Scientist: The design is an antibody Fv against S-adenosylmethionine decarboxylase proenzyme.

Target: MKSLGRHIIAEFYDCNKEILDNVEAIEKSMKEAAYETGATLVNSSFHRFLPYGVSGVVVISESHLTIHTWPEYGYAAVDLFTCGDDVDPWKAFSYLKKILKSQRVHVVEHLRGKYDEIGIPENSPHKMEV

Starting design: VH: QVQLQESGPGLVKPSETLSLTCTVSGFSLKNPYVHWVRQAPGKGLEWLGVILIVGLDFYNTPFTSRLTISVDTSKNQFSLKLSSVTAADTAVYYCAREDDLALEHWGQGTLVTVSS VL: EIVLTQSPDFQSVTPKEKVTITCRASQSVYDYLHWYQQKPDQSPKLLIKHASELESGIPSRFSGSGSGTDFTLTINSLEAEDAATYYCQQGLAVSRTFGQGTKLEIK

How does it sit?

Colleague: VH gathers around a target helix bearing Trp90, Phe93 and Ser94, while VL and CDR-H3 cover the strand from Val107 to Leu111. Binder residues carry VH or VL, and unprefixed ones are the target's. Numbering is sequential along each chain. All structures and outcomes here are computed rather than measured, with binding predicted from a model's score for the interface.

Scientist: What does VH Leu52Val do?

Colleague: This CDR-H2 leucine rests against Trp90. The score is essentially unchanged, so the start remains the working design. Valine still reaches Trp90, which suggests a smaller hydrophobic group suffices.

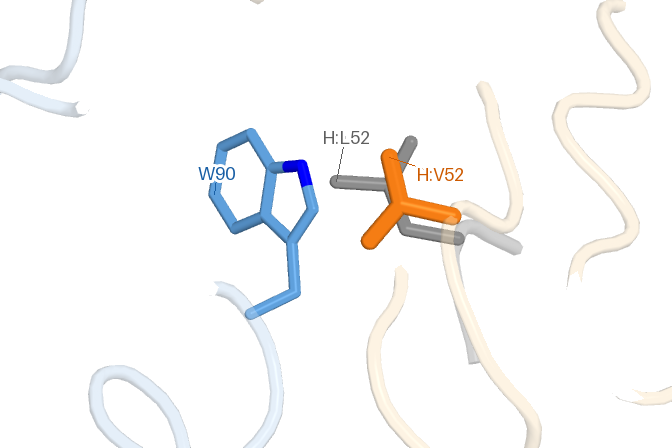
VH Leu52Val beside Trp90, with the old side chain gray, the new one orange and the target blue. Here and below, any dashes link polar atoms that lie close in one sampled model; the text follows the consensus of the predictions, so the two can differ.

Scientist: And VH Leu56Gly with VL Tyr32Phe?

Colleague: The leucine covers Trp90, Phe93 and Ser94, while the tyrosine lies against His110 and hydrogen-bonds to it and to the Leu111 backbone. The pair brings a large predicted loss and is dropped. The model cannot place this variant reliably. Losing either the leucine's bulk or the tyrosine's hydroxyl could be responsible.

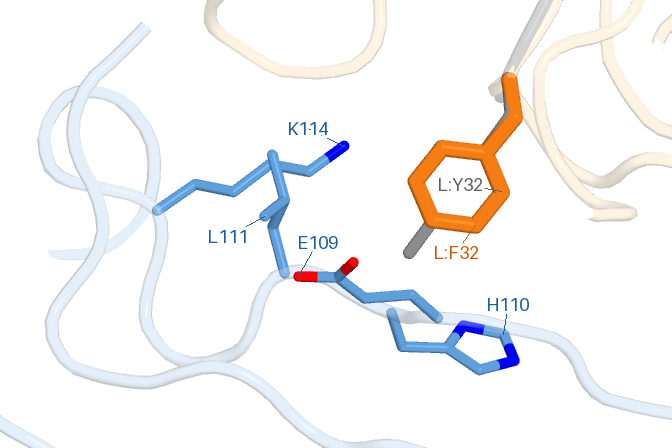
VL Tyr32Phe, laid onto the earlier pose, near His110 and Leu111.

Scientist: What about VH Tyr33Trp with VH Phe58Tyr?

Colleague: VH Tyr33 hydrogen-bonds to Arg6 and Asp88 and leans on Trp90, and VH Phe58 contacts Trp90, Phe93 and Val107. This variant is far inferior by the score and is set aside. Its placement is uncertain too. Tryptophan may not fit, or the added hydroxyl may sit poorly among nonpolar neighbors.

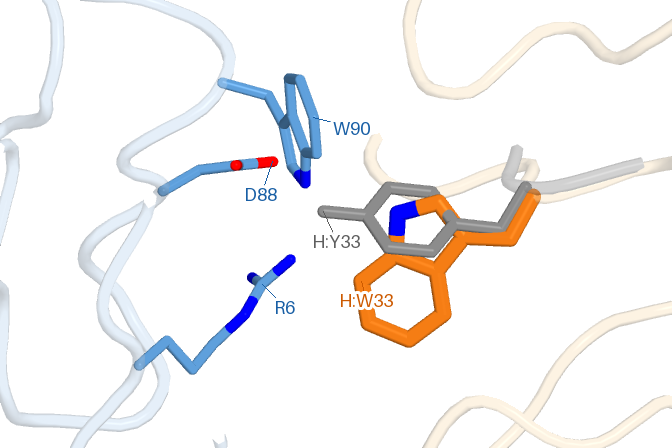
VH Tyr33Trp, overlaid on the earlier pose, with Arg6, Asp88 and Trp90.

Scientist: How does VH Gly55Asp fare?

Colleague: That CDR-H2 glycine has no lasting contact with the target. The mutation gives a predicted gain and enters the working design. Aspartate only grazes Ser94, while VH Asn31 picks up a hydrogen bond to Asp88. Replacing a flexible glycine may steady the loop, but the contacts leave the cause open.

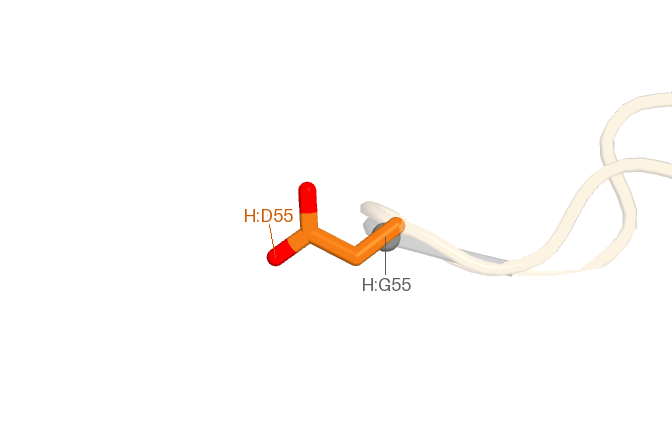
A close-up of VH Gly55Asp.

Scientist: The next step combines VH Val54Pro and VH Phe58Leu. What happens?

Colleague: The valine makes no consistent contact, and the phenylalanine now lies against Trp90, Phe93 and Val105. By the score the pair is superior, and both mutations carry forward. Proline stays off the target, leucine brushes Lys97, Val105 and Val107, and VH Asp55 forms a salt bridge with Lys98. A stiffer loop or a less crowded helix face might explain it, but neither mutation is isolated.

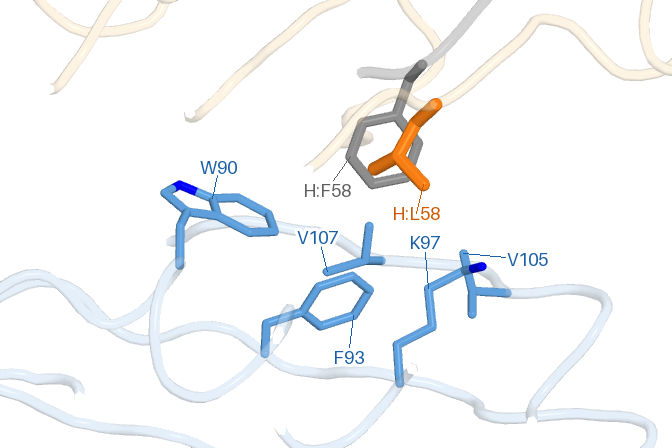
VH Phe58Leu among Trp90, Phe93, Lys97, Val105 and Val107.

Scientist: What of VH Leu101Tyr with VL Tyr32Trp?

Colleague: The CDR-H3 leucine meets Glu109 and Leu111, and VL Tyr32 nestles against His110 and Leu111, hydrogen-bonding to both. The predicted loss is large, so neither is kept. VH Tyr101 bonds to Glu109, but VL Trp32 retains only its packing with Leu111. The pose shifts, parting VH Asn31 from Asp88 and VH Tyr33 from Arg6 and Trp90. The larger rings probably lever the binder out of position.

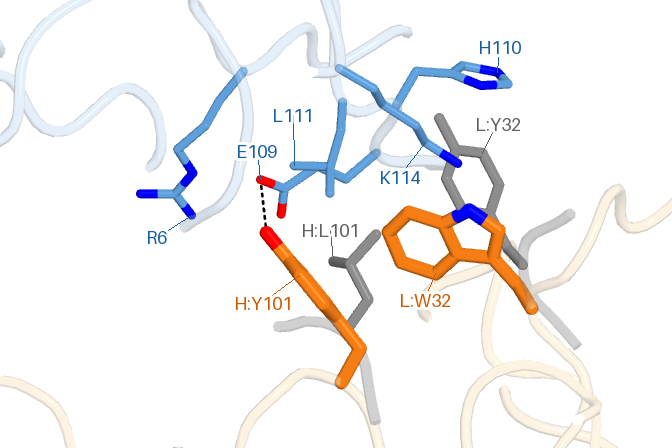
VH Leu101Tyr and VL Tyr32Trp with Arg6, Glu109, His110 and Leu111.

Scientist: And VL Tyr30Leu with VL Tyr32Arg?

Colleague: Both CDR-L1 tyrosines touch His110, and VL Tyr32 supplies those hydrogen bonds to the strand. The result scores as far inferior, and the working design stands. Leucine hardly reaches His110, while arginine loses the bonds and lands near Lys114. Lost packing and repulsion between positive charges may both contribute.

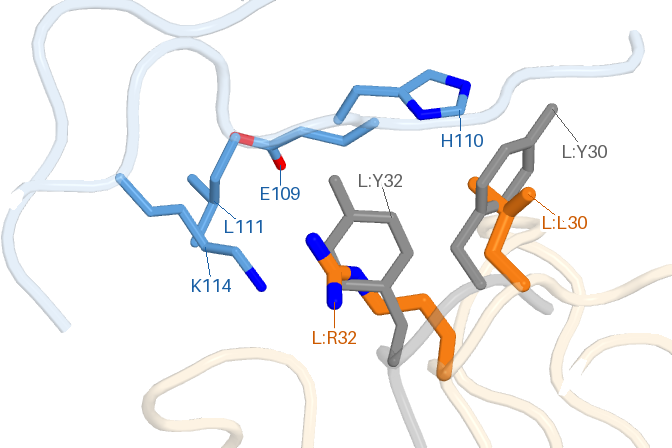
VL Tyr32Arg and VL Tyr30Leu near His110, Leu111 and Lys114.

Scientist: What follows from VH Asp55Gly with VH Leu101Ile?

Colleague: The aspartate pairs with Lys98, and the leucine sits against Glu109 and Leu111. This step is a predicted loss and is not adopted. Isoleucine keeps the same partners, whereas glycine gives up the salt bridge and just skims Ser94. The earlier gain from aspartate makes its reversal the likelier cause, though isoleucine's different branching could matter.

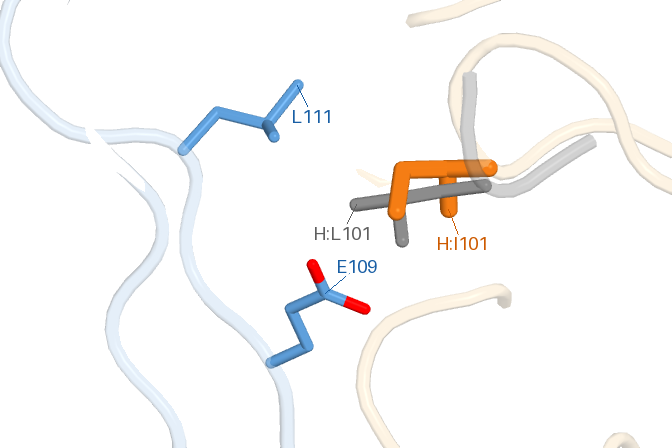
VH Leu101Ile beside Glu109 and Leu111.

Scientist: How about VH Leu56Phe with VH Glu98Gln?

Colleague: The leucine spans Trp90, Phe93 and Ser94, and the CDR-H3 glutamate sits near Glu109, another negative charge. Together they yield a predicted gain and join the working design. Phenylalanine covers the same patch, and glutamine makes no persistent contact. VH Tyr33 gains a hydrogen bond to Trp90, VH Asp55 gains a backbone hydrogen bond with Ser94, and VH Leu58 settles against Val107. The Lys98 salt bridge disappears, as do the contacts of VL Leu92 with His110 and VL Val94 with Trp90. Aromatic packing, relief of repulsion, or both may outweigh those losses.

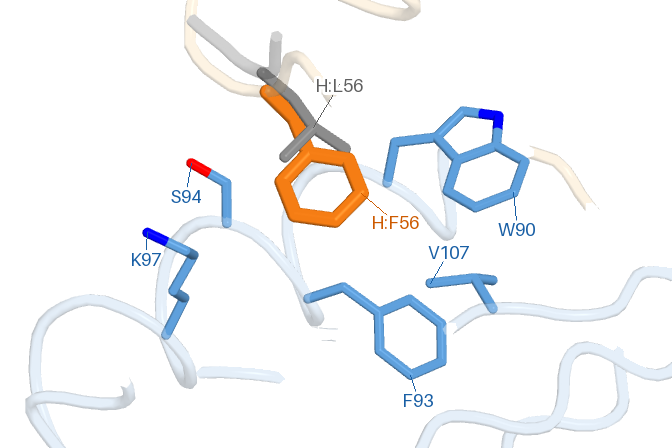
VH Leu56Phe with Trp90, Phe93 and Ser94.

Scientist: What does VH Asn31Ser change?

Colleague: This CDR-H1 asparagine hydrogen-bonds to Asp88. The prediction stays about level, so asparagine remains. Serine loses that bond, while VL Val94 regains Trp90. The bond seems either dispensable or easily offset.

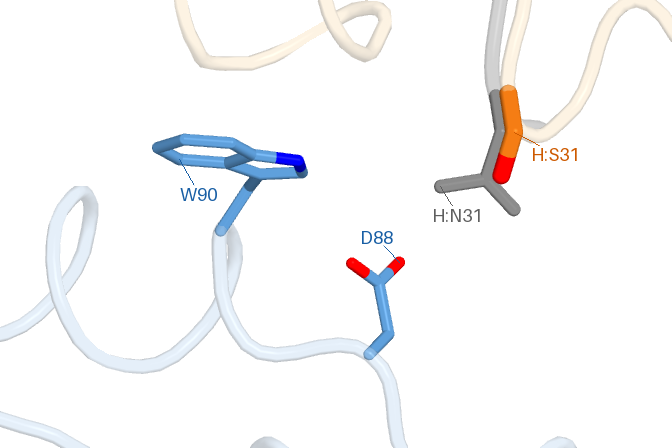
VH Asn31Ser near Asp88 and Trp90.

Scientist: And VL Asp31Tyr?

Colleague: The aspartate forms a salt bridge with Lys114. The variant is neither superior nor inferior by the score, and is not retained. Tyrosine lies along Met1 and Lys114 and hydrogen-bonds to the Leu111 backbone, plausibly an even trade for the charge pair.

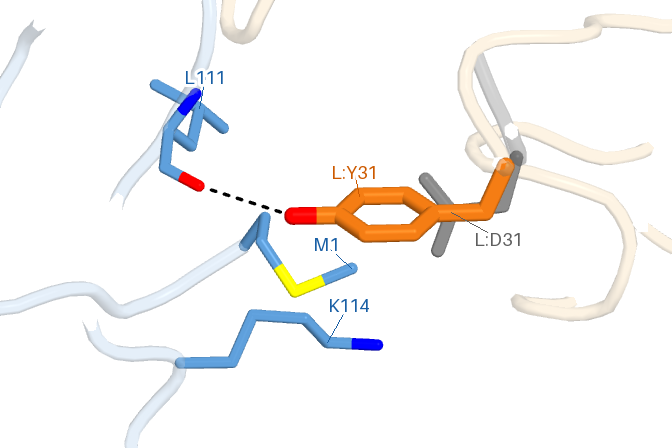
VL Asp31Tyr with Met1, Leu111 and Lys114.

Scientist: Where does VH Leu101Met land?

Colleague: The leucine still contacts Glu109 and Leu111. It is roughly a tie, leaving the working design alone. Methionine touches only Leu111, so hydrophobic contact there may be enough.

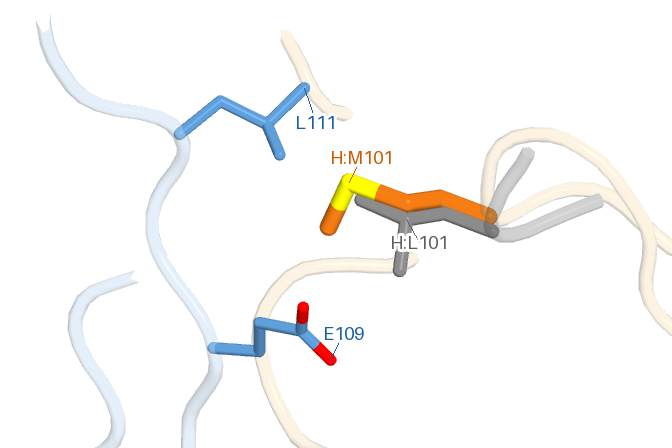
VH Leu101Met next to Glu109 and Leu111.

Scientist: What about VH Phe56Ala with VL Leu92Met?

Colleague: The phenylalanine covers Trp90, Phe93 and Ser94. The CDR-L3 leucine touches Val108 and bonds backbone to backbone with Glu109. The pair is inferior by the score and is discarded. Methionine preserves both interactions, but alanine scarcely reaches Trp90 and Phe93, and VH Tyr33 loses its hydrogen bond to Trp90. VH Leu58 and VL Val94 pick up nearby contacts, apparently without making up the difference. The missing ring is the likelier culprit, though it is not tested alone.

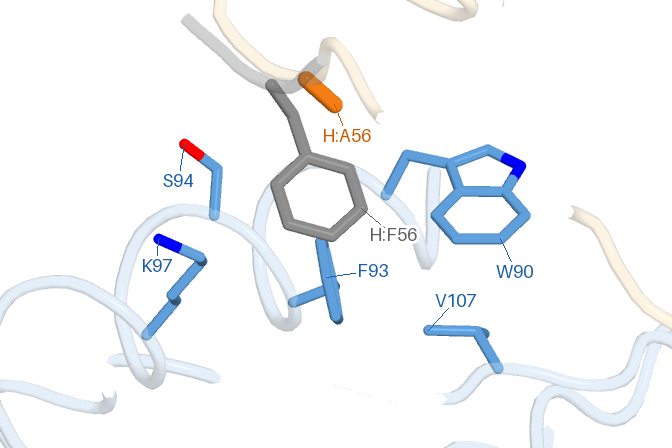
VH Phe56Ala facing Trp90, Phe93 and Ser94.

Scientist: And VL Asp31Trp with VL Val94Leu?

Colleague: The aspartate pairs with Lys114, and the valine rests on Val107, their backbones hydrogen-bonded. No clear gain or loss is predicted, so neither carries forward. Tryptophan spreads over Met1, His110 and Lys114, while leucine keeps the Val107 interactions and adds Trp90. The extra packing may simply balance the lost salt bridge.

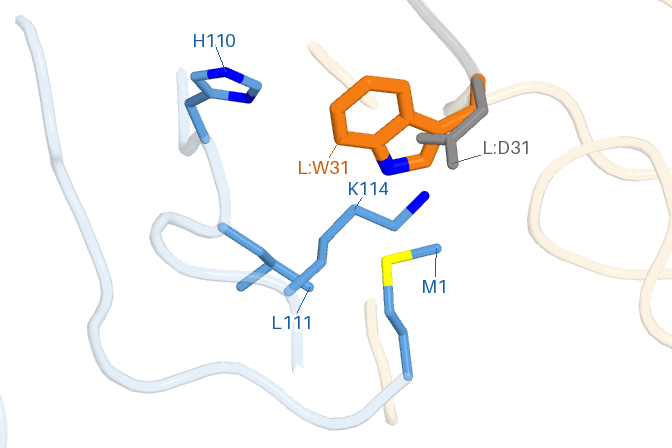
VL Asp31Trp with Met1, His110, Leu111 and Lys114.

Scientist: Which design ranks highest overall?

Colleague: The one carrying VH Val54Pro, VH Gly55Asp, VH Leu56Phe, VH Phe58Leu and VH Glu98Gln, with VL unchanged. It is far superior to the start by the score, and its interface is modelled with confidence.

Final design: VH: QVQLQESGPGLVKPSETLSLTCTVSGFSLKNPYVHWVRQAPGKGLEWLGVILIPDFDLYNTPFTSRLTISVDTSKNQFSLKLSSVTAADTAVYYCARQDDLALEHWGQGTLVTVSS VL: EIVLTQSPDFQSVTPKEKVTITCRASQSVYDYLHWYQQKPDQSPKLLIKHASELESGIPSRFSGSGSGTDFTLTINSLEAEDAATYYCQQGLAVSRTFGQGTKLEIK

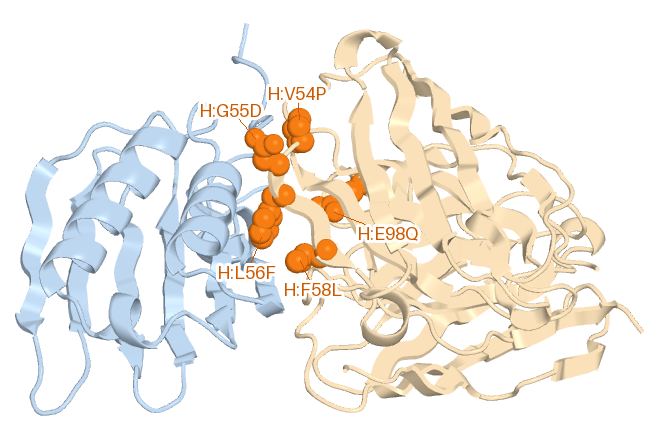
The whole final complex, with the target pale blue, the binder pale orange and side chains that differ from the start as orange spheres.

Scientist: So what does this target want from a binder?

Colleague: The predictions favor hydrophobic cover over the helix at Trp90 and Phe93, with a substantial side chain such as phenylalanine at VH 56, tyrosine at VH 33, and aliphatic support at VH 52 and VH 58. They prefer aspartate to glycine at VH 55. Proline at VH 54 and neutral glutamine at VH 98, like the mutations at VH 56 and VH 58, are supported only as members of pairs.

Along the strand, they favor tyrosines at VL 30 and VL 32 against His110, leucine or methionine at VH 101 against Leu111, and backbone hydrogen bonds from VL 92 and VL 94. VH 31 and VL 31 tolerate the substitutions tried.

They argue against shrinking VH 56, enlarging VH 33 or VH 101 to bigger rings, and replacing VL Tyr32, although each of those warnings also rests on paired mutations.